# Reading a nanobody interface with inorganic pyrophosphatase

The target was inorganic pyrophosphatase: MTSSGTVVGFEGISPCSLPLSSQASFWQALDALVASSSIIIDRPRGTAHPRYADDIYPLDYGYLQETSSNDGSGIDVWVGTQAKKNVCAIIVAIDLHKRDSEIKILLGCTLEEKHIILERHNQGKQSAILIEAKVEEV

The starting nanobody, numbered sequentially along its chain: EVQLVESGGGLVQAGGSLRLSCAASGFTVDGKNMGWYRQAPGKQRVVVASIFLPNHQVYPDSVKGRFTISRDNAKNTVYLQMNSLKPEDTAVYYCAKQGFSYGGESHWGQGTQVTVSS

Here is the predicted structure of the unmutated complex.
Amino acid sequence: MTSSGTVVGFEGISPCSLPLSSQASFWQALDALVASSSIIIDRPRGTAHPRYADDIYPLDYGYLQETSSNDGSGIDVWVGTQAKKNVCAIIVAIDLHKRDSEIKILLGCTLEEKHIILERHNQGKQSAILIEAKVEEV
Amino acid sequence: EVQLVESGGGLVQAGGSLRLSCAASGFTVDGKNMGWYRQAPGKQRVVVASIFLPNHQVYPDSVKGRFTISRDNAKNTVYLQMNSLKPEDTAVYYCAKQGFSYGGESHWGQGTQVTVSS
Repeated sequence: MTSSGTVVGFEGISPCSLPLSSQASFWQALDALVASSSIIIDRPRGTAHPRYADDIYPLDYGYLQETSSNDGSGIDVWVGTQAKKNVCAIIVAIDLHKRDSEIKILLGCTLEEKHIILERHNQGKQSAILIEAKVEEV
Repeated sequence: EVQLVESGGGLVQAGGSLRLSCAASGFTVDGKNMGWYRQAPGKQRVVVASIFLPNHQVYPDSVKGRFTISRDNAKNTVYLQMNSLKPEDTAVYYCAKQGFSYGGESHWGQGTQVTVSS
């Protein structure tokens, strides 16, 4: 730390009075949100977007019921093909036409499925990154 | 210029098989989202097979297990293998380079007729 000791009132005192256990807290919050929400698949794998017939969903896509996103609907989820449907990543997307941003939660996606979804969200005026969840040792 | 040319349609008895071909020019099918669609008289065009990178295939329940999409990158061609054909499969079949709701170009072929007689 700045052990220079000249910091007034800090010598001999813990640097923080609050726990620092929150580094995983974002992923824990997402796990809790998903566990406490119903997943609604309204765009099944292989079906077309309701307004754009040439936009086909490569995986089951839907939302978390009883949550909110920018458009007032639930937070979007992609559901992959792994048996365990845990939170494995998020997409953070910027849409330059709509001038908005949103997150999308990935559940049980393989590495290949993550790449398919990331590419999908990097088309036209939309740009996105994928952030993988930290893997906890079992 | 992007072109997609379908071939291989025709008349077939119920229970039979056909293989449709889609020759692409002006782009490479490798790395593209491609699909087959069909349109019966008086109905909307609907997807019957999709292929995503590199070989992720998706089908609606109505054709799952009977239809197979594939691509041959060396020939720049996409195929639809149709088995166990039924009269309700009668339609014009279209090949497409798929687009996206928030941008991205889509392109369509002119279609090939498939007629399944009972």

Every structure described here, and every gain or loss, was computed rather than measured.

## CDR2 and its neighbours

The first trial assessed S50M with S106F, and the binder was predicted to fall far short of the parent (the best design so far, here the starting sequence). Binder S50, in CDR2, had only grazed target I56, while S106, in CDR3, had packed against target D54 and hydrogen-bonded to it. Phenylalanine cannot supply that bond, but the variant had no reliable pose and neither swap could be singled out. Both were dropped.

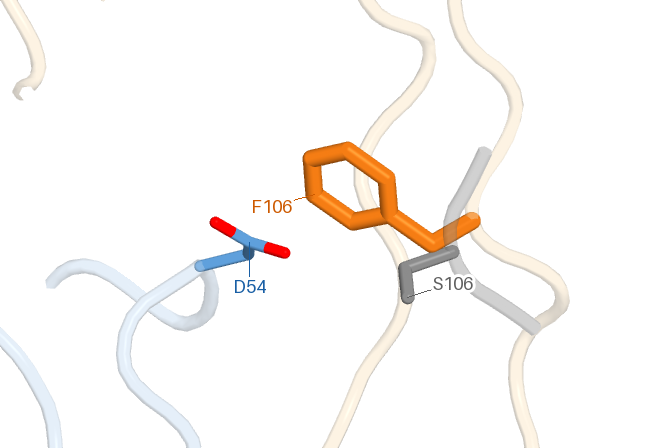
S106F beside target D54, with the old side chain in gray, the new one in orange and the target in blue. These views use one predicted model apiece and draw its polar contacts as dashes; the description keeps to bonds found in a majority of the models.

H56Y, compared with the parent, was predicted to enhance affinity. The binder's histidine had hydrogen-bonded to the backbone of target P58 and rested on I116. Tyrosine kept the I116 contact, hydrogen-bonded to target R45 and E113, and lay against E112 and E113. Its longer reach and hydroxyl probably suited this mix of charged and nonpolar side chains. H56Y was carried forward, although binder Q57 lost its backbone bond to target R45 and binder K64 came near that like charge.

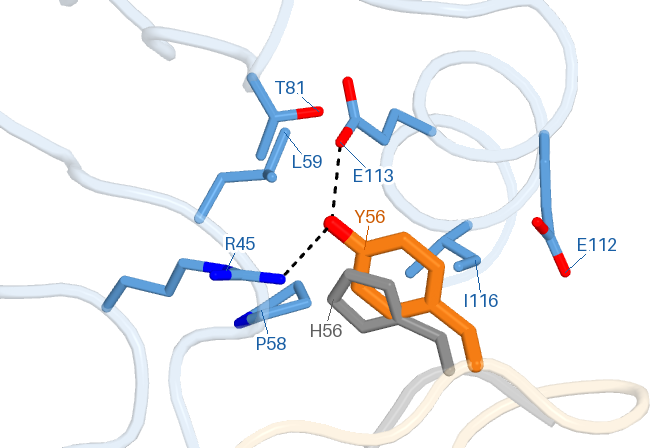
H56Y among target R45, P58, E112, E113 and I116.

Checked in silico, Y56S with Q57H looked like a downgrade. Binder S56 still hydrogen-bonded to target R45 but lost the contacts with E112, E113 and I116, presumably being too short. Binder position 57 only brushed R45 with either residue. The parent stayed.

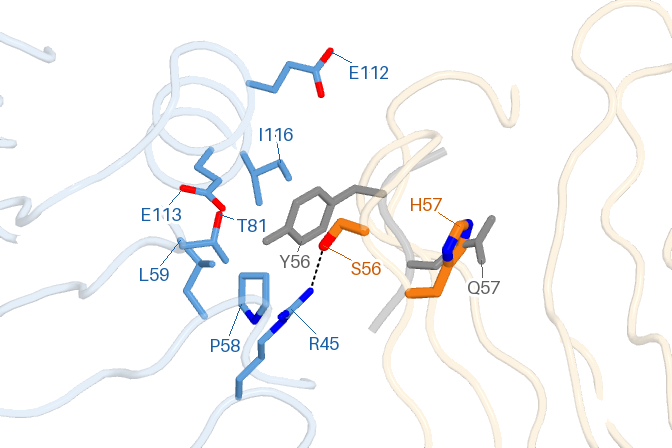
Y56S and Q57H with target R45, E112, E113 and I116.

Our calculations indicated that F52P with Y56F strongly disfavored complex formation. Binder F52 had covered target I56, P58 and I116, a nonpolar patch suited to a large ring, and Y56F removed the hydroxyl that bonded to target R45 and E113. Either loss could have mattered, and no dependable pose emerged. Neither swap was kept.

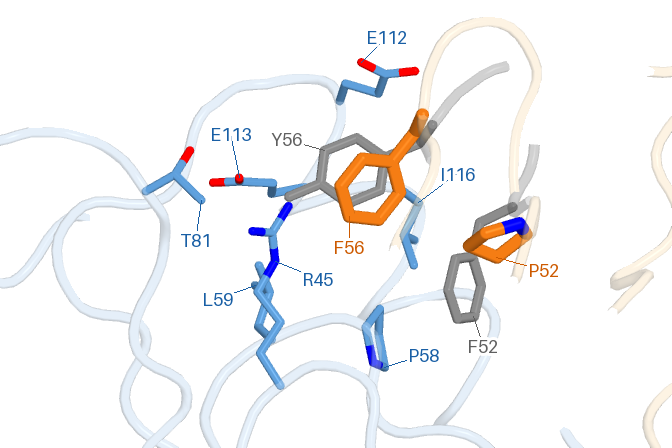
Y56F and F52P laid onto the parent's pose, near target R45, P58, E113 and I116.

Y56L with G99M was assessed next, and the modelled binder badly underperformed the parent. Leucine could not replace the tyrosine's hydrogen bonds. Binder G99 had bonded backbone to backbone with target D54, a close approach that may leave little room for a side chain. The variant could not be placed with confidence and was set aside.

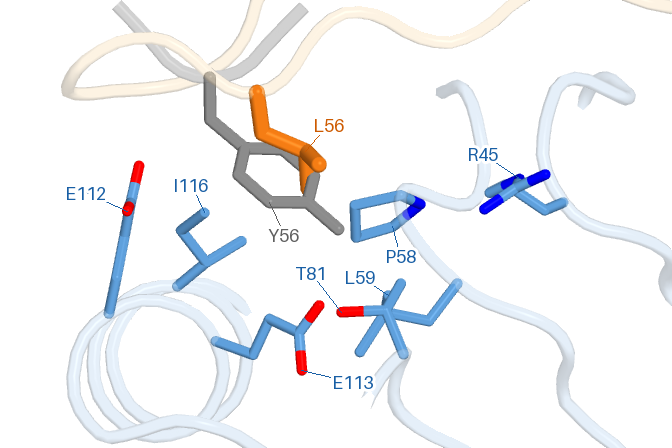
Y56L with target R45, E112, E113 and I116.

Relative to the parent, Y56N with F100Y was predicted to raise affinity. Binder N56 kept the hydrogen bond to target R45 and the packing on I116, and bonded to E112 in place of E113. An amide, like a hydroxyl, can both donate and accept hydrogen bonds. In CDR3, binder F100 had leaned on target Q123, whereas Y100 lay against R120 as well. The credit could not be divided, and both swaps entered the parent.

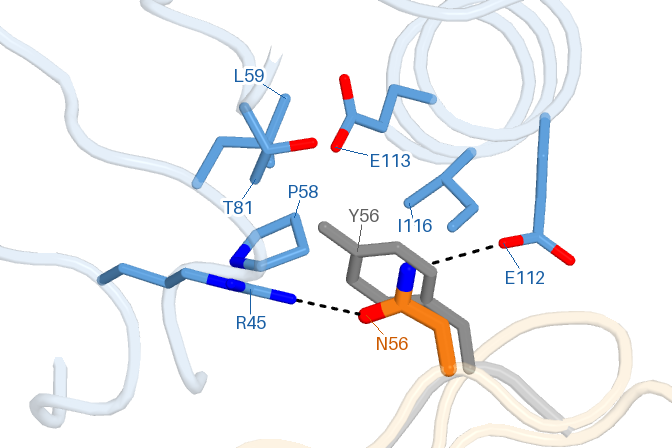
Y56N with target R45, E112, E113 and I116.

## Around the target's D54 loop and nearby helix

In silico, G103P with S106D looked like a severe downgrade. Binder G103 had only skimmed target G124, but proline would restrict a flexible point in CDR3. S106D put a negative charge where the binder had hydrogen-bonded to target D54, itself negative. Repulsion was plausible, though there was no trustworthy pose to show it. The parent stood.

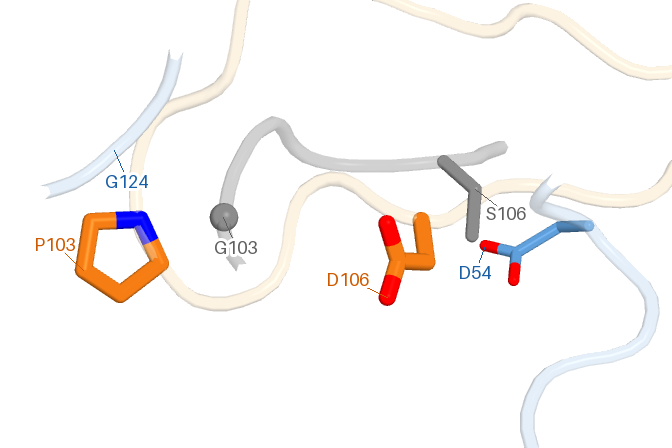
S106D and G103P laid onto the parent's pose, beside target D54 and G124.

The calculations indicated that P54F weighed heavily against complex formation. Binder P54 had sat against target E112, and phenylalanine would both add bulk and loosen the CDR2 backbone. With no reliable placement for the variant, the contacts did not explain the result. The parent kept its proline.

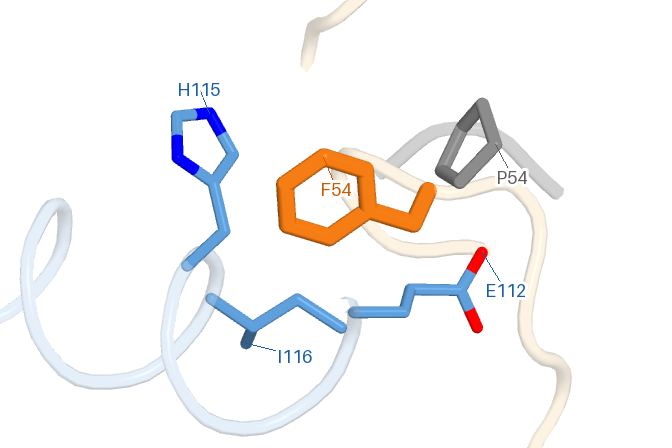
P54F laid onto the parent's pose, by target E112, H115 and I116.

When Y100N was assessed, the binder was predicted to do far worse than the parent. The ring of binder Y100 had lain against target R120 and Q123. Asparagine offers those long side chains much less surface, a likely cost, though the variant's pose was uncertain. Y100 was retained.

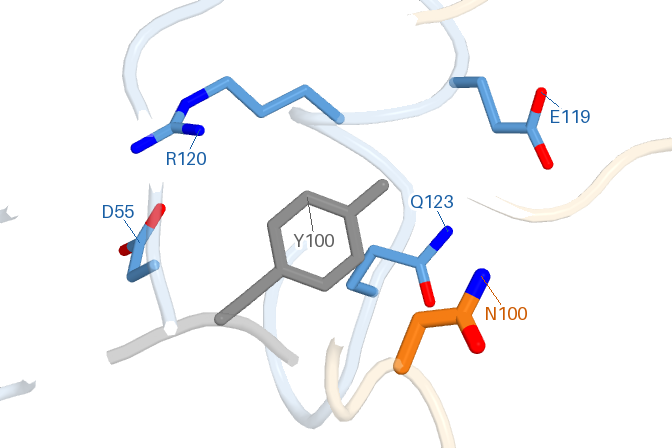
Y100N laid onto the parent's pose, with target D55, E119, R120 and Q123.

S101P, set against the parent, was predicted to reduce affinity sharply. Binder S101 had nestled against target H49 and Y52 and hydrogen-bonded to D55 through both backbone and side chain. Proline, with neither a backbone NH nor a hydroxyl, merely rested on D55. Next door, binder Y102 lost its hydrogen bond and packing with target R120. The swap was discarded.

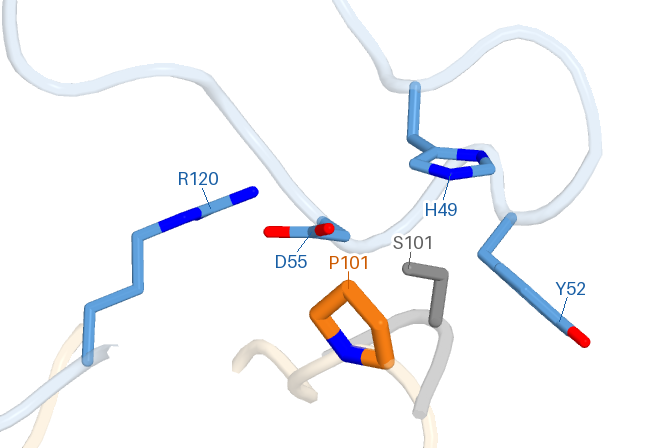
S101P among target H49, Y52, D55 and R120.

Checked computationally, G99H looked like a large step down. Binder G99 had made a main-chain hydrogen bond with target D54, and the histidine variant gave no credible pose. This swap came alone, supporting the inference that a bulky side chain fits poorly here. Glycine stayed.

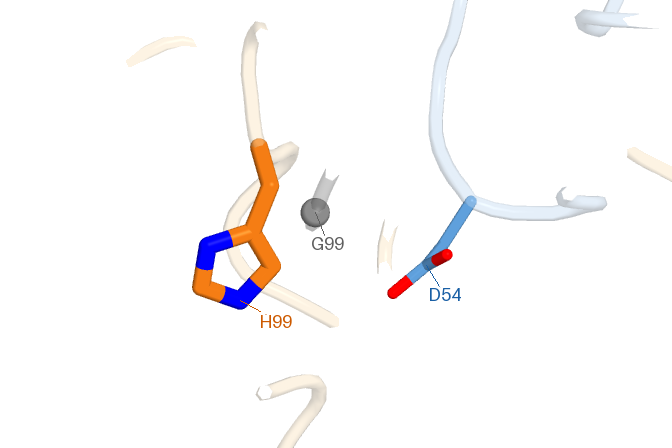
G99H beside target D54.

## The CDR2 face, from target R45 to E119

Our calculations indicated that P54F with N56Y favored complex formation. Where the binder's proline had touched only target E112, F54 spread across E112, H115 and I116 on the helix. Binder Y56 traded the asparagine's bond to target E112 for one to E113, kept the bond to R45, and packed against R45, E113 and I116. Binder Q98 and G99 also gained contacts with target D54.

Both swaps were carried forward. This variant differed from the earlier P54F design only at position 56, so tyrosine was a much better partner for F54 than asparagine was. Perhaps the two rings settled onto the helix together.

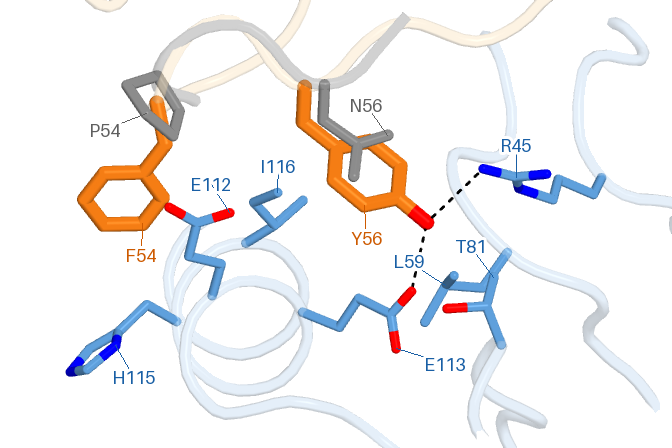
N56Y and P54F with target R45, E112, E113, H115 and I116.

Assessed together, F52I and V58Q left the binder far behind the parent in the predictions. Binder F52 had covered target I56 and P58, and binder V58 had pressed against target R45. One swap removed a ring and the other made a compact nonpolar residue longer and polar. Either might have spoiled the packing, but no firm pose was available. Both were dropped.

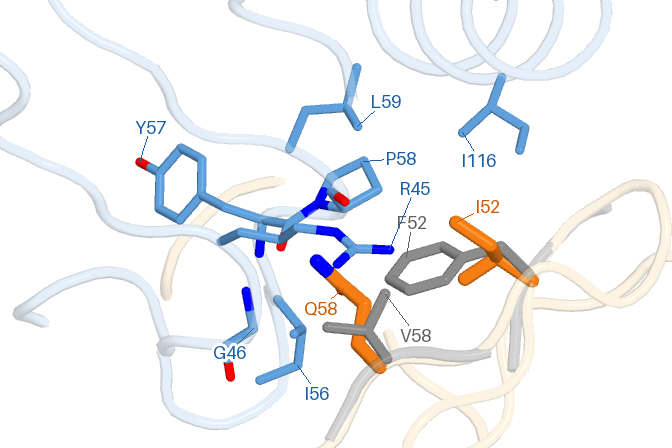
V58Q and F52I laid onto the parent's pose, near target R45, I56, P58 and I116.

V58Q with S106K, compared with the parent, was predicted to cut affinity steeply. Besides replacing the valine beside target R45, it removed the binder serine that bonded to target D54. Lysine would complement the aspartate's charge, yet might be too long for the space. Lacking a convincing pose or a test of either swap alone, the cause stayed open. The parent was unchanged.

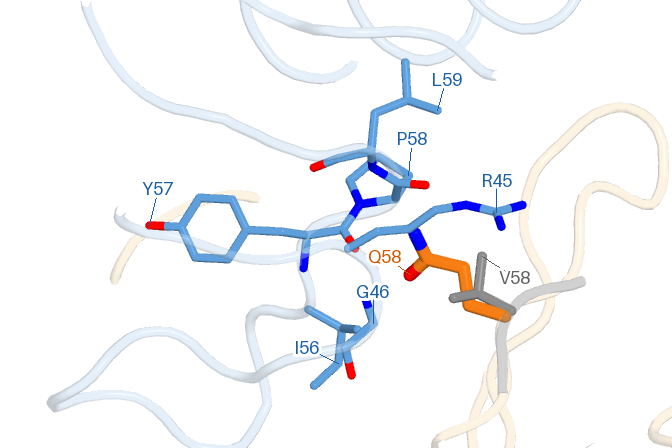
V58Q laid onto the parent's pose, with target R45, G46 and P58.

An in silico check made L53I look like a downgrade. Binder L53 had lightly touched target I116 and E119, whereas isoleucine packed against H115, I116 and E119. Meanwhile, binder F54 lost its contact with target I116. The branch near isoleucine's backbone may have won contacts at its neighbour's expense. Leucine was kept.

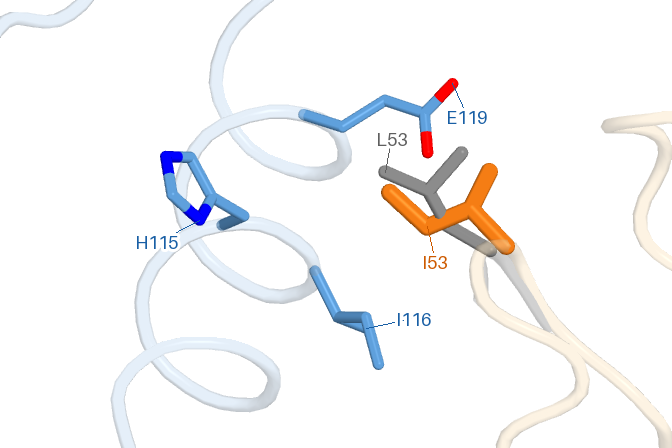
L53I against target H115, I116 and E119.

By our calculations, L53G with F54P disfavored complex formation. Neither new binder residue held a steady contact, so the ring's packing on target E112, H115 and I116 was gone. Binder S101 also slipped off target H49, and binder Y102 off target R120, suggesting that changes in CDR2 could unsettle CDR3. Neither swap was adopted.

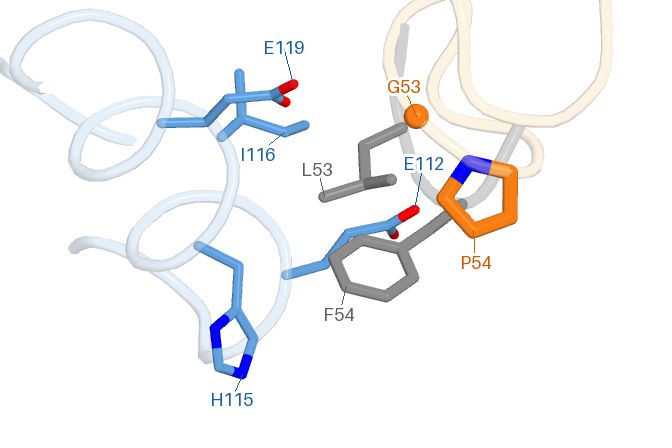
F54P and L53G with target E112, H115, I116 and E119.

## Binder position 56 and the middle of CDR3

On assessment, Y56F with Y100N was predicted to underperform the parent by a wide margin. Without the hydroxyl, binder F56 lost the bonds to target R45 and E113 and lay on nonpolar P58, L59 and I116. Binder N100 gave up target R120, packing against D55 and Q123 and hydrogen-bonding to the latter. Binder Y102 shifted to target H121 and K125. The new contacts apparently did not repay the lost ones, and the parent remained.

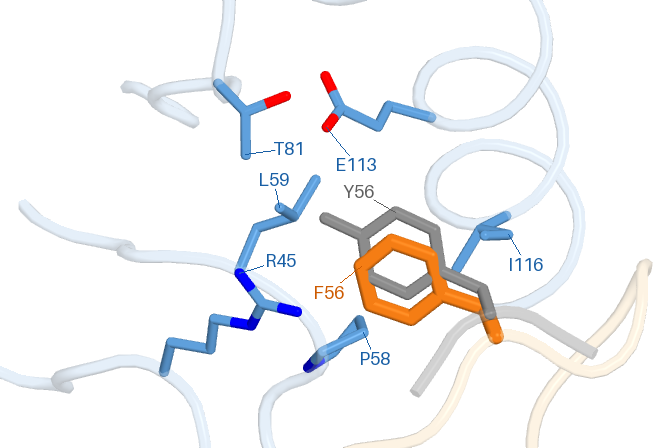
Y56F with target R45, P58, L59, E113 and I116.

S101I was predicted to lower affinity relative to the parent. The binder's serine had bonded to target D55 and packed against H49 and Y52, but isoleucine made no lasting contact. As with proline, binder Y102 lost its hold on target R120, suggesting that the small polar serine helped seat this stretch of CDR3. The swap was not kept.

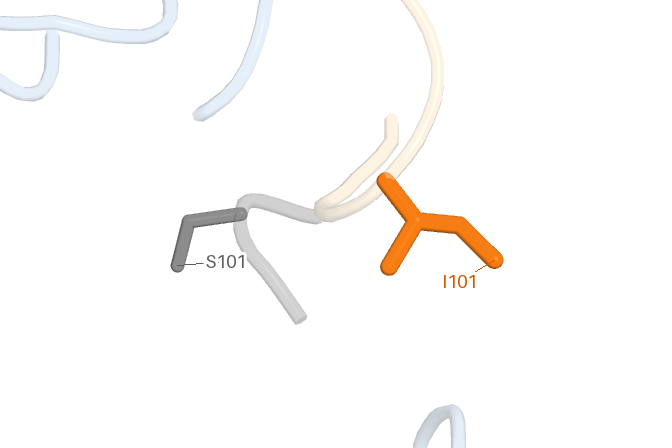
S101I, with the parent laid onto the new pose and no target residue close enough to draw.

## The whole interface

The best design overall came from the trial pairing P54F with N56Y. It differed from the start by P54F, H56Y and F100Y, ranked far above it in the predictions, and had a confidently modelled interface.

Its sequence was: EVQLVESGGGLVQAGGSLRLSCAASGFTVDGKNMGWYRQAPGKQRVVVASIFLFNYQVYPDSVKGRFTISRDNAKNTVYLQMNSLKPEDTAVYYCAKQGYSYGGESHWGQGTQVTVSS

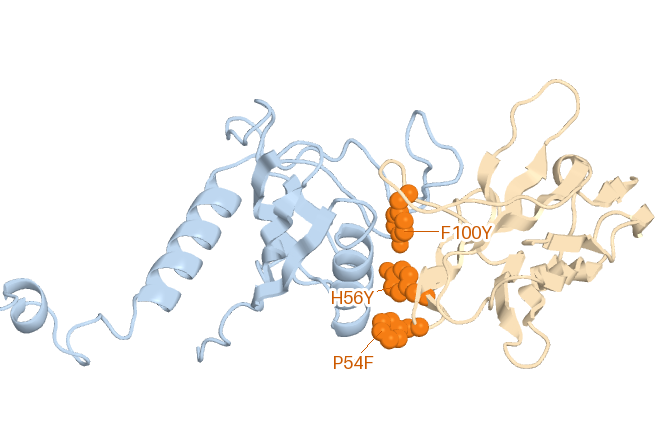
The final complex, with the target in pale blue, the binder in pale orange and the side chains that differ from the start as orange spheres.

In CDR2, the predictions favored aromatic side chains: binder F52 on target I56 and P58, F54 along the target helix, and Y56 bridging target R45 and E113. Tyrosine in place of histidine at 56 was the only swap to improve a parent alone, and F54 fared well only alongside it. Leucine was preferred to isoleucine at binder position 53, despite touching less of the target.

In CDR3, they favored small residues facing the target's acidic loop, with binder G99 and S106 bonded to target D54 and binder S101 to target D55. Beside them, the rings of binder Y100 and Y102 lay against target R120 and Q123.

The predictions argued against bulk at binder position 99, asparagine at 100, and proline or isoleucine at 101. Replacing binder F52, V58 or S106 also fared badly, though only paired swaps tested them. Overall, the modelled target preferred rings along its helix and small, hydrogen-bonding residues against its acidic loop.